# Editing a minibinder against an Actinomycetes aminoacyl-tRNA hydrolase

The target is an aminoacyl-tRNA hydrolase from Actinomycetes.

Target sequence: MSDLVVNDRLVIPAAELAERFSRSSGPGGQGVNTTESRVELSFDLLRSPSVPDSLRQRMLERLDRRLVNGVVTVAASDSRTQLANREAARNRLAALLRDAAAPPPPRRRPTKPSRGAKERRLAAKKHRSEIKKGRRGQIE

Starting binder: PEMVRVGIYEVPAEDLARLRRLVRELRARGASYDERQRAVERSVPFAGHSPFILQYIERLEEEAAAQ

Modelled complex:
């Protein structure tokens, strides 16, 4: 099991991840399903030394209801093979942690307009150009 | 007491040895991974780290079986 890359500032070492395997529930579990293809992947967010303290607090608050004693667990069972579900669980955990770690969106600046300001500025430029063309014939 | 690092946790060596014997017995009886997980959970004071402990033990038992 390899390290889990969450983003460019957070990589979780493989030693901090735990996989758990179980049989998929439901009708497919009867008869011939002897393979434990369902995968759970766990990470201890509260206690991890790999997560910076400032980031940890944001992540704990955002994941609140997904944590059991500081541990986040995701599951994957949609694929036929354990290998595919392991990869799906990793992707799910990485996405969940990435969303939780994301900085708040920057505040919009109402004074930095996009196309509307460009149009007004062009119109003002055109208007000033017309004033110059009609320039004063007299002096002051 | 001697401590063994399991992921981010430290476990007394004698507790780890006891848990390893438990898991080995369960494997010999054909217990599922989930059954082995639950047994480890009941045997530790903090259930939240039991998936990490079981994963470590399972790796050791797989390596031993391959020899």
């Amino acid at each position: 099991m390899s390290d889990l890359v969450v983003n460019d500032r957070l990589v979780i070492p493989a030693a901090e991840l735990a996989e758990r395997f179980s049989r998929s529930s439901g009708p497919g579990g009867q008869g011939v399903n002897t393979t434990e293809s369902r995968v759970e992947l766990s990470f201890d967010l509260l206690r991890s030394p790999s997560v910076p303290d400032s980031l940890r607090q944001r992540m704990l608050e955002r994941l609140d209801r997904r944590l059991v004693n500081g541990v986040v667990t995701v599951a994957a069972s949609d694929s036929r093979t354990q290998l595919a579900n392991r990869e799906a669980a990793r992707n799910r955990l990485a996405a969940l942690l990435r969303d939780a770690a994301a900085p708040p969106p920057p505040r919009r600046r109402p004074t930095k307009p996009s196309r509307g300001a460009k149009e007004r500025r062009l119109a003002a430029k055109k208007h000033r150009s017309e004033i110059k063309k009609g320039r004063r014939g007299q002096i002051e | 007491p001697e401590m063994v690092r399991v992921g981010i946790y430290e476990v007394p060596a004698e507790d780890l040895a006891r848990l390893r014997r438990l898991v080995r017995e369960l494997r010999a009886r054909g217990a599922s991974y989930d059954e082995r997980q639950r047994a480890v959970e009941r045997s530790v004071p903090f259930a939240g780290h039991s998936p990490f402990i079981l994963q470590y033990i399972e790796r050791l038992e797989e390596e031993a079986a391959a020899q």

All structures here are computer models, and the effects on binding are predicted from them rather than measured.

## 1. I8A and Q37W

Binder I8 sits in a loop and rests against target E16, D44, R47 and P49. Binder Q37, in helix 2, lies against target R20. For the I8A and Q37W variant, the predicted strength of binding shrinks, so the starting design remains the current lead.

A8 reaches only target R47, which binder Y9 now touches too, and W37 stays against R20. Alanine may cover too little surface, or tryptophan may be too bulky, but the paired edits cannot be separated.

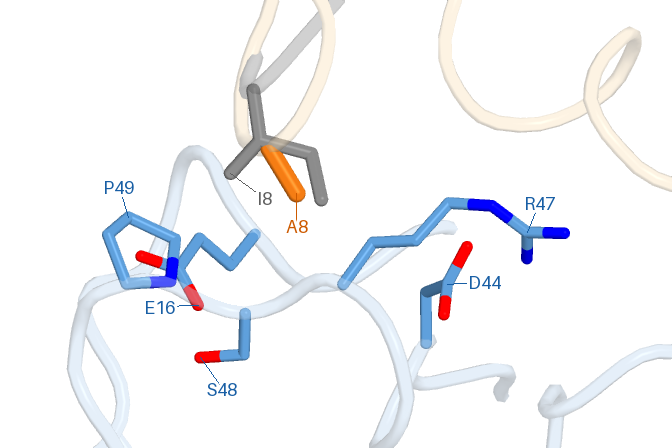
I8A beside target E16, D44, R47 and P49, with the old side chain gray, the new one orange and target residues blue. Here and below, any dashes link polar atoms that lie close in one sampled model; the discussion ignores those that don't recur across predictions.

## 2. I8V, Y33S and V44Y

Alongside the edit at I8, this design changes binder Y33 in helix 2, which lies against target R20 and F21 and hydrogen-bonds to the target's E19 backbone. Binder V44, in a loop, has no lasting contact. Carrying all three edits, the binder is predicted to bind better and becomes the current lead.

V8 touches only target R47, just as A8 did, so that lost coverage need not be harmful. S33 keeps only a bond from its backbone to target E36, and Y44 makes no stable contact. Elsewhere, binder E41 forms a salt bridge with target R20, while binder Y9 and H49 engage target R47. The gain may come from the interface resettling, with no single edit shown to be responsible.

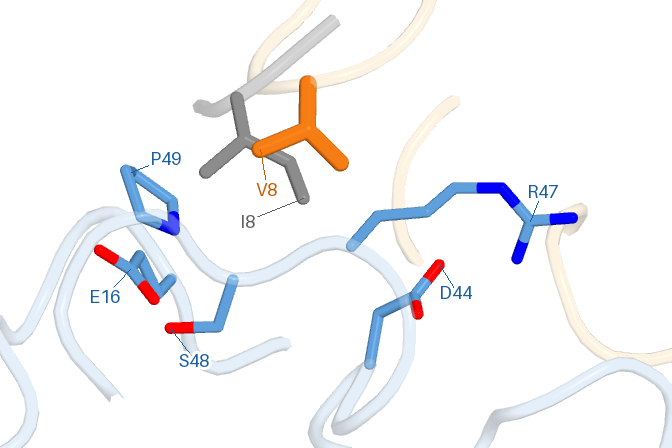
I8V near target E16, D44, R47 and P49.

## 3. Q37F

Binder Q37 still lies against target R20. With phenylalanine in its place, the predicted binding outlook is positive, and Q37F joins the current lead.

F37 rests on the same arginine, although the salt bridge from binder E41 disappears. A nonpolar ring can cover arginine's long side chain and interact favorably with its flat, charged tip, which plausibly explains the gain.

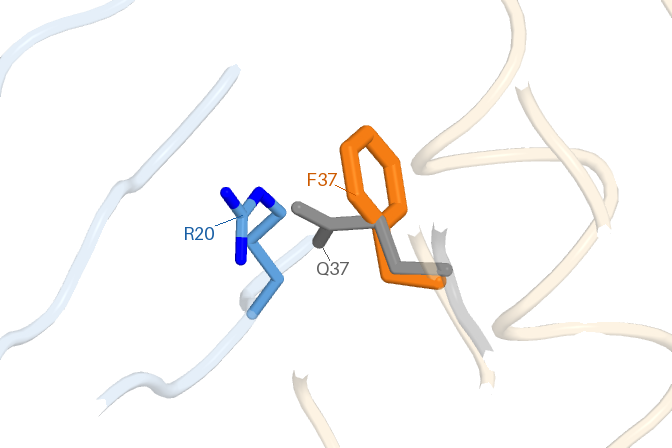
Q37F next to target R20.

## 4. Y9F and F52L

Binder Y9, in strand 2, hydrogen-bonds to target D44 and leans on D44 and R47. Binder F52, in helix 3, nestles among target L17, A18, S42, F43 and V71. With Y9F and F52L, the binder is expected to bind far less avidly, and both edits are dropped.

Lacking the hydroxyl, F9 loses the hydrogen bond and only grazes its old partners. L52 reaches just A18 and V71. Binder S32 and D34 also lose their bonds to target E36. The loss of a polar anchor, the underfilling of a largely nonpolar patch, or both could be responsible.

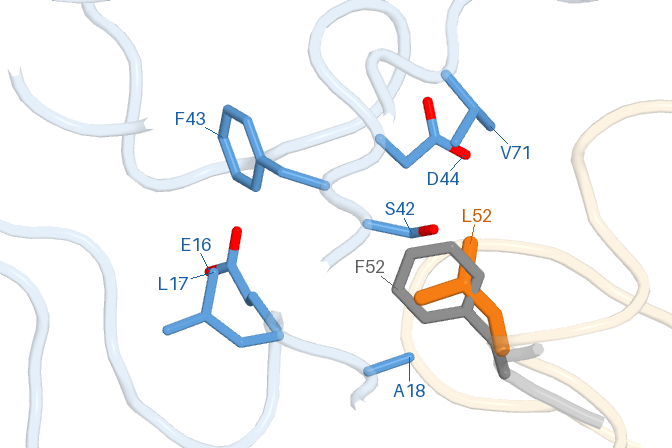
F52L among target L17, A18, S42, F43 and V71.

## 5. V8D, A47L and P51Q

Binder V8 touches target R47. In helix 3, the backbone of binder A47 bonds to target N69, and binder P51 rests on target S42. For this variant, the predicted strength of binding falls sharply, and the current lead stays.

The model finds no reliable placement for the binder, so there are no new contacts to interpret. Adding a charge at 8, adding bulk at 47 and removing the rigid proline are all possible causes.

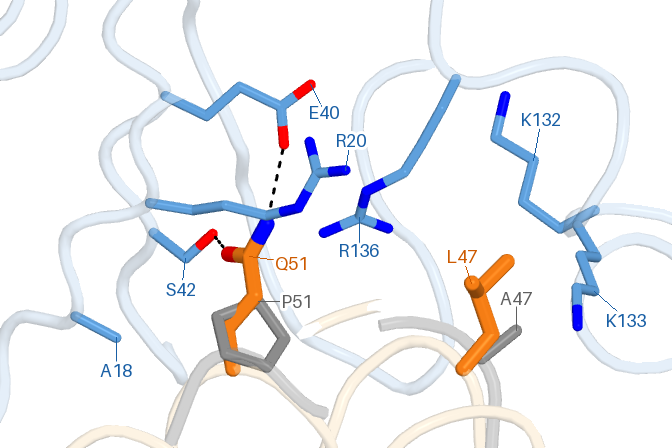
P51Q and A47L, with target residues including A18, R20, E40 and S42.

## 6. F37E and A47G

Binder F37 covers target R20, and binder A47 bonds through its backbone to target N69. Carrying F37E and A47G, the binder is predicted to bind far worse than the current lead, so neither is kept.

E37 forms a salt bridge with R20, but G47 only brushes target V68 and N69, and the bonds from binder S32 and D34 to target E36 vanish. An exposed salt bridge may be a poor substitute for nonpolar cover, and glycine may loosen the helix. An attractive new charge pair does not guarantee a better design.

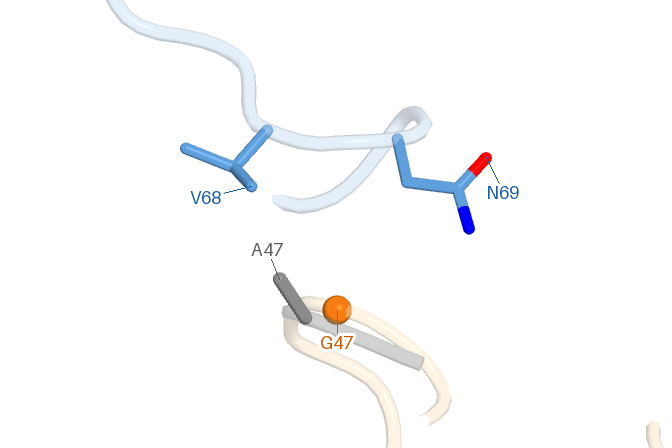
A47G near target V68 and N69.

## 7. S33N and D34S

In helix 2, binder S33 and D34 both bond through their backbones to target E36. D34 also touches target S22 and forms a salt bridge with target R20. The predicted binding outlook for S33N with D34S is negative, and the current lead is unchanged.

N33 gains contact with target F21, including a hydrogen bond to its backbone. S34 adds a hydrogen bond to E36 but loses the salt bridge. Giving up a negative charge near the arginine may outweigh the new bonds, though neither edit is tested alone.

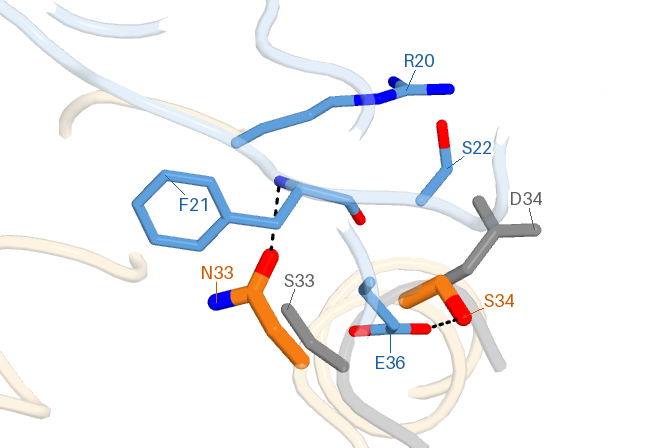
S33N and D34S beside target R20, F21, S22 and E36.

## 8. A47P and G48A

Binder A47 has its backbone bond to target N69, while its helix 3 neighbor G48 hardly reaches target V68 and V71. With A47P and G48A, the binder may well bind more avidly, according to the prediction, and this design becomes the current lead.

P47 has no lasting target contact, but the new methyl group of A48 settles against both valines. It probably fills a small nonpolar gap, and proline may steady the start of the helix. The pair shares the credit, and it gains even though binder R38 now lies near the like-charged target R20.

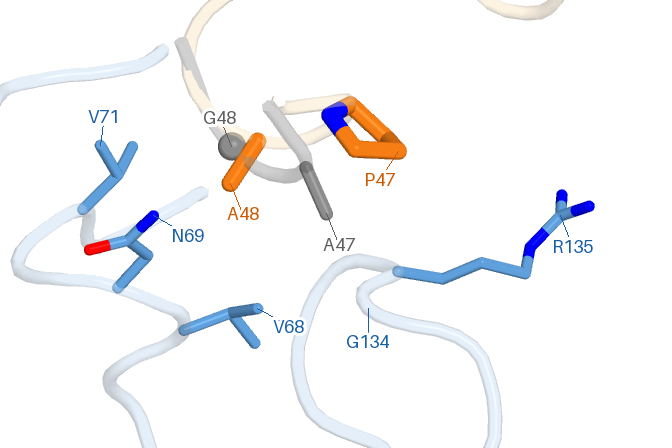
A47P and G48A, with target V68, N69 and V71.

## 9. F46E

Binder F46 sits in a loop and only skims target N69. For the F46E variant, the predicted strength of binding persists, and the current lead keeps its phenylalanine.

E46 lies against N69 and hydrogen-bonds to it, while binder A48 loses touch with target V71. These changes may cancel, or a bond at the edge of the interface may add little over bonding to water.

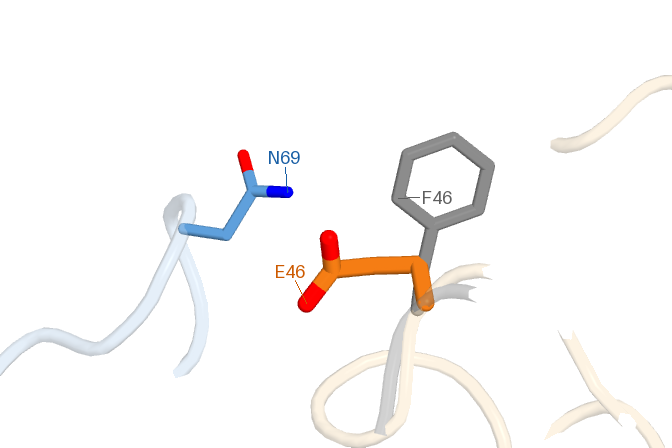
F46E next to target N69.

## 10. F37Q, P47L and A48I

Binder F37 covers target R20, binder P47 has no stable partner, and binder A48 fits against target V68 and V71. Carrying F37Q, P47L and A48I, the binder is predicted to bind far worse, and the edits are discarded.

Q37 hydrogen-bonds to R20, L47 finds no partner, and I48 meets target N69 instead of the valines. Binder H49 loses its bond to the N69 backbone, and R20 trades binder D34 for E41 as its salt-bridge partner. Isoleucine may be too large for the gap and shift the binder, but this design also undoes the favorable Q37F edit and removes the proline.

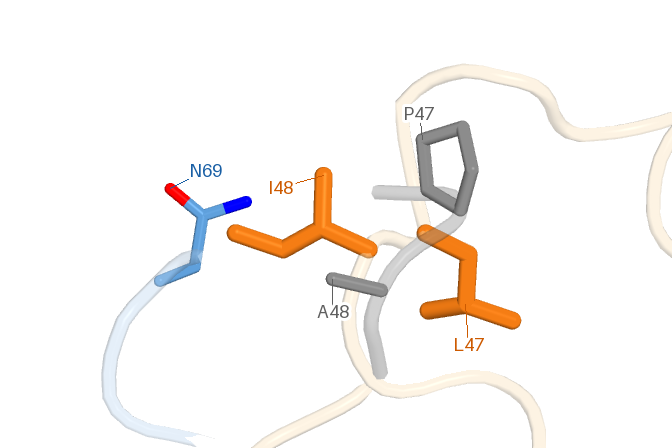
A48I and P47L near target N69, with the old binder laid onto the new pose.

## 11. E2P

Binder E2 lies in a loop near the start of the chain, without lasting target contact. The predicted binding outlook for E2P is neutral, and it is not adopted.

P2 makes no stable contact either. The position is probably too remote for its charge or flexibility to matter.

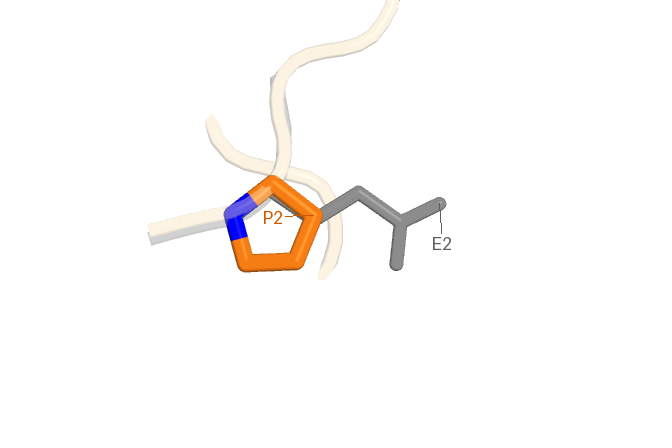
E2P, with no target residue close enough to be drawn.

## 12. F52Y

Binder F52 occupies the patch formed by target L17, A18, S42, F43 and V71. With F52Y, the binder is expected to bind less avidly, so phenylalanine stays.

Y52 makes backbone-directed hydrogen bonds in the region of target E16, S42 and D44, but its ring no longer rests on F43 or V71. Binder H49 also loses its bonds to target R47 and N69. The hydroxyl seems to reposition the ring at the expense of nonpolar contact. Together with the leucine design, this suggests a site closely matched to phenylalanine.

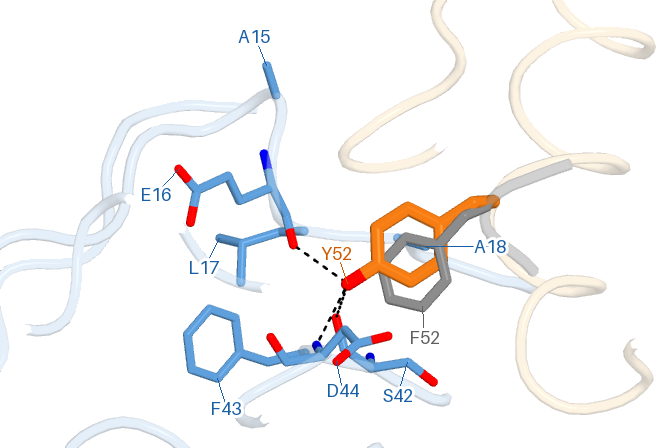
F52Y among target E16, L17, A18, S42, F43 and D44.

## 13. D34E

Binder D34 pairs with target R20, touches S22 and bonds through its backbone to E36. For the D34E variant, the predicted strength of binding holds steady, and the current lead stays.

The longer E34 leaves R20, hydrogen-bonds to the target's R23 backbone and comes near the like-charged E36. Binder E41 takes over the salt bridge. Unlike D34S, this edit keeps the negative charge, and the result suggests that the arginine's acidic partner can vary.

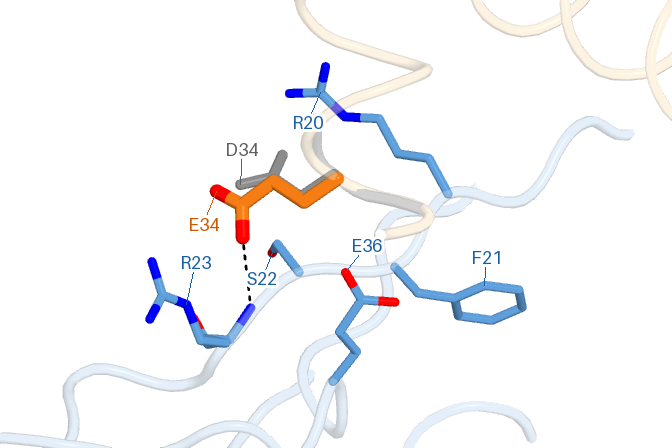
D34E beside target R20, S22, R23 and E36.

## 14. F37L and F46E

Binder F37 lies on target R20, and binder F46 grazes target N69. Carrying F37L and F46E, the binder is predicted to bind like the current lead, which is retained.

L37 still covers R20, and E46 again bonds to N69. Binder S33 gains hydrogen bonds to target R20 and the F21 backbone, while binder D34 lets go of target S22 and E36. Since F46E alone is neutral, leucine appears to be an adequate replacement. Nonpolar cover may therefore matter more at 37 than an aromatic ring.

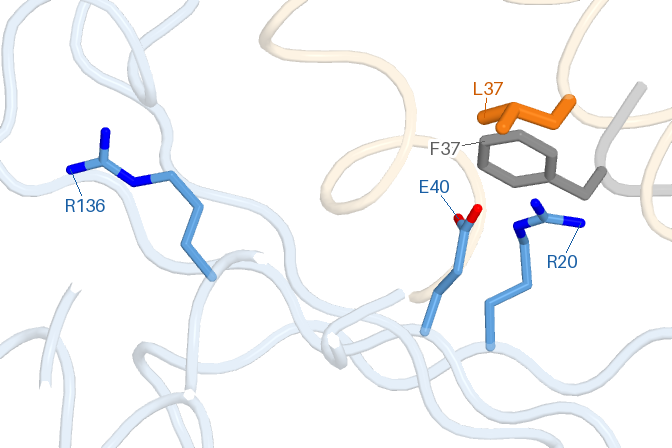
F37L, with target R20, E40 and R136.

## 15. S33D

In the current lead, binder S33 makes only glancing contact with target F21 and E36. The predicted binding outlook for S33D is neutral, so serine remains.

D33 rests on F21 and bonds to its backbone, while its own backbone bonds to E36. It also brings a negative charge close to that glutamate, and the repulsion may offset the added contacts.

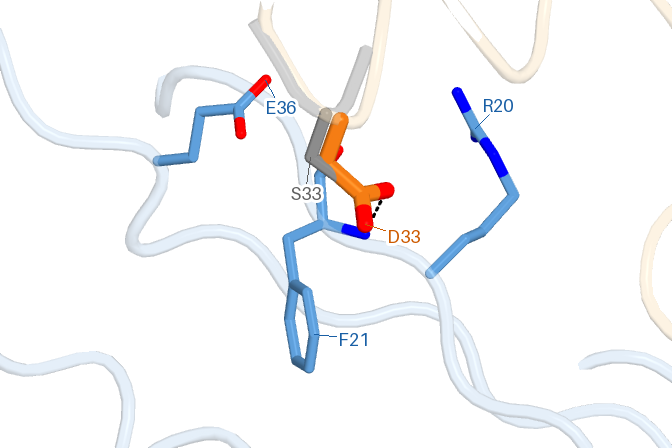
S33D near target R20, F21 and E36.

## 16. F46E and Y56E

Binder F46 lightly touches target N69, and binder Y56, in helix 3, has no lasting contact. With F46E and Y56E, the binder is expected to bind much as before, and neither edit is carried forward.

As with F46E alone, E46 bonds to N69 and binder A48 loses target V71. E56 finds no partner, so position 56 appears to contribute little.

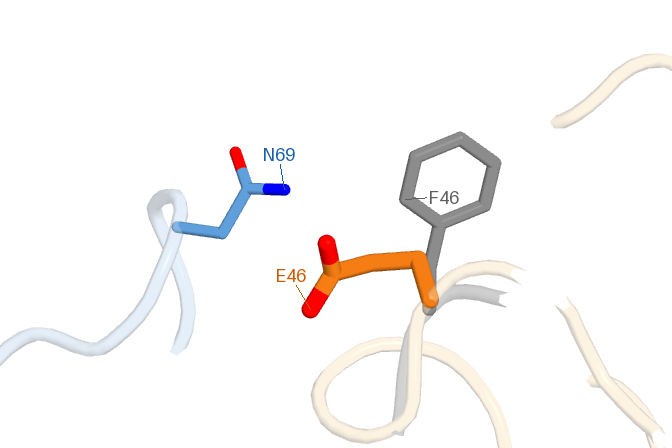
F46E beside target N69.

## 17. E41R

Binder E41, in helix 2, pairs with target R20 in some designs but has no stable contact in the current lead. For the E41R variant, the predicted strength of binding is essentially unchanged, and the edit is left out.

R41 also lacks a stable partner, and binder R38 is no longer close to R20. Tolerance of this charge reversal suggests that the occasional E41 salt bridge is dispensable.

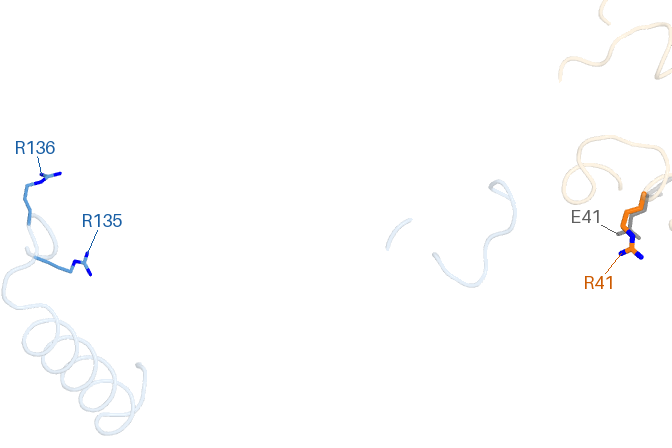
E41R, with target R135 and R136.

## The final design

The best design overall is design 8, which carries I8V, Y33S, Q37F, V44Y, A47P and G48A. It is predicted to bind far better than the starting design, and its interface is modelled with confidence.

Final binder: PEMVRVGVYEVPAEDLARLRRLVRELRARGASSDERFRAVERSYPFPAHSPFILQYIERLEEEAAAQ

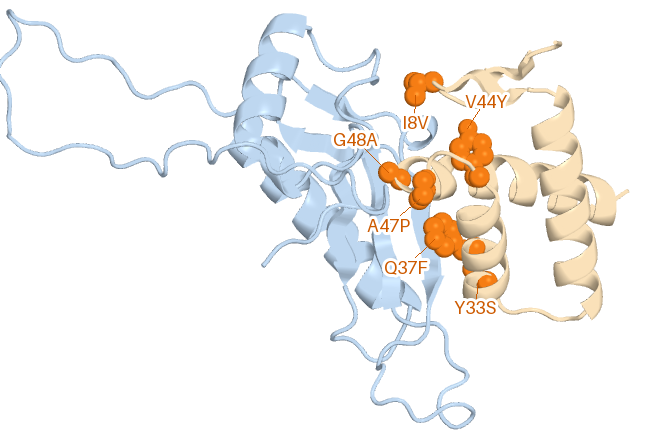
The final complex, with the target pale blue, the binder pale orange and the side chains that differ from the start shown as orange spheres.

## What this target wants from a binder

The predictions favor well-fitted nonpolar side chains: phenylalanine at binder position 52 for the patch around target L17, A18, F43 and V71, and phenylalanine or leucine at 37 over target R20. They also favor a small alanine at 48 against target V68 and V71, tested together with proline at 47.

Polar contacts surround these sites in the model. Binder Y9 bonds to target D44 and, with V8, rests on target R47. Binder D34 pairs with target R20, though glutamate is tolerated at 34. Binder H49 bonds to target R47 and the N69 backbone, and binder Q55 to the backbone of target L17 and E19, although neither position is tested by an edit. Binder positions 2, 33, 41, 46 and 56 accept certain substitutions with little predicted effect.

The predictions argue against tyrosine at 52 and favor replacing glutamine at 37. Evidence from combined edits also cautions against leucine at 52, glutamate or tryptophan at 37, glycine or leucine at 47, a bulky residue at 48, and removing the hydroxyl at 9 or the charge at 34. Above all, avoid trading a snug nonpolar fit for extra hydrogen bonds or salt bridges.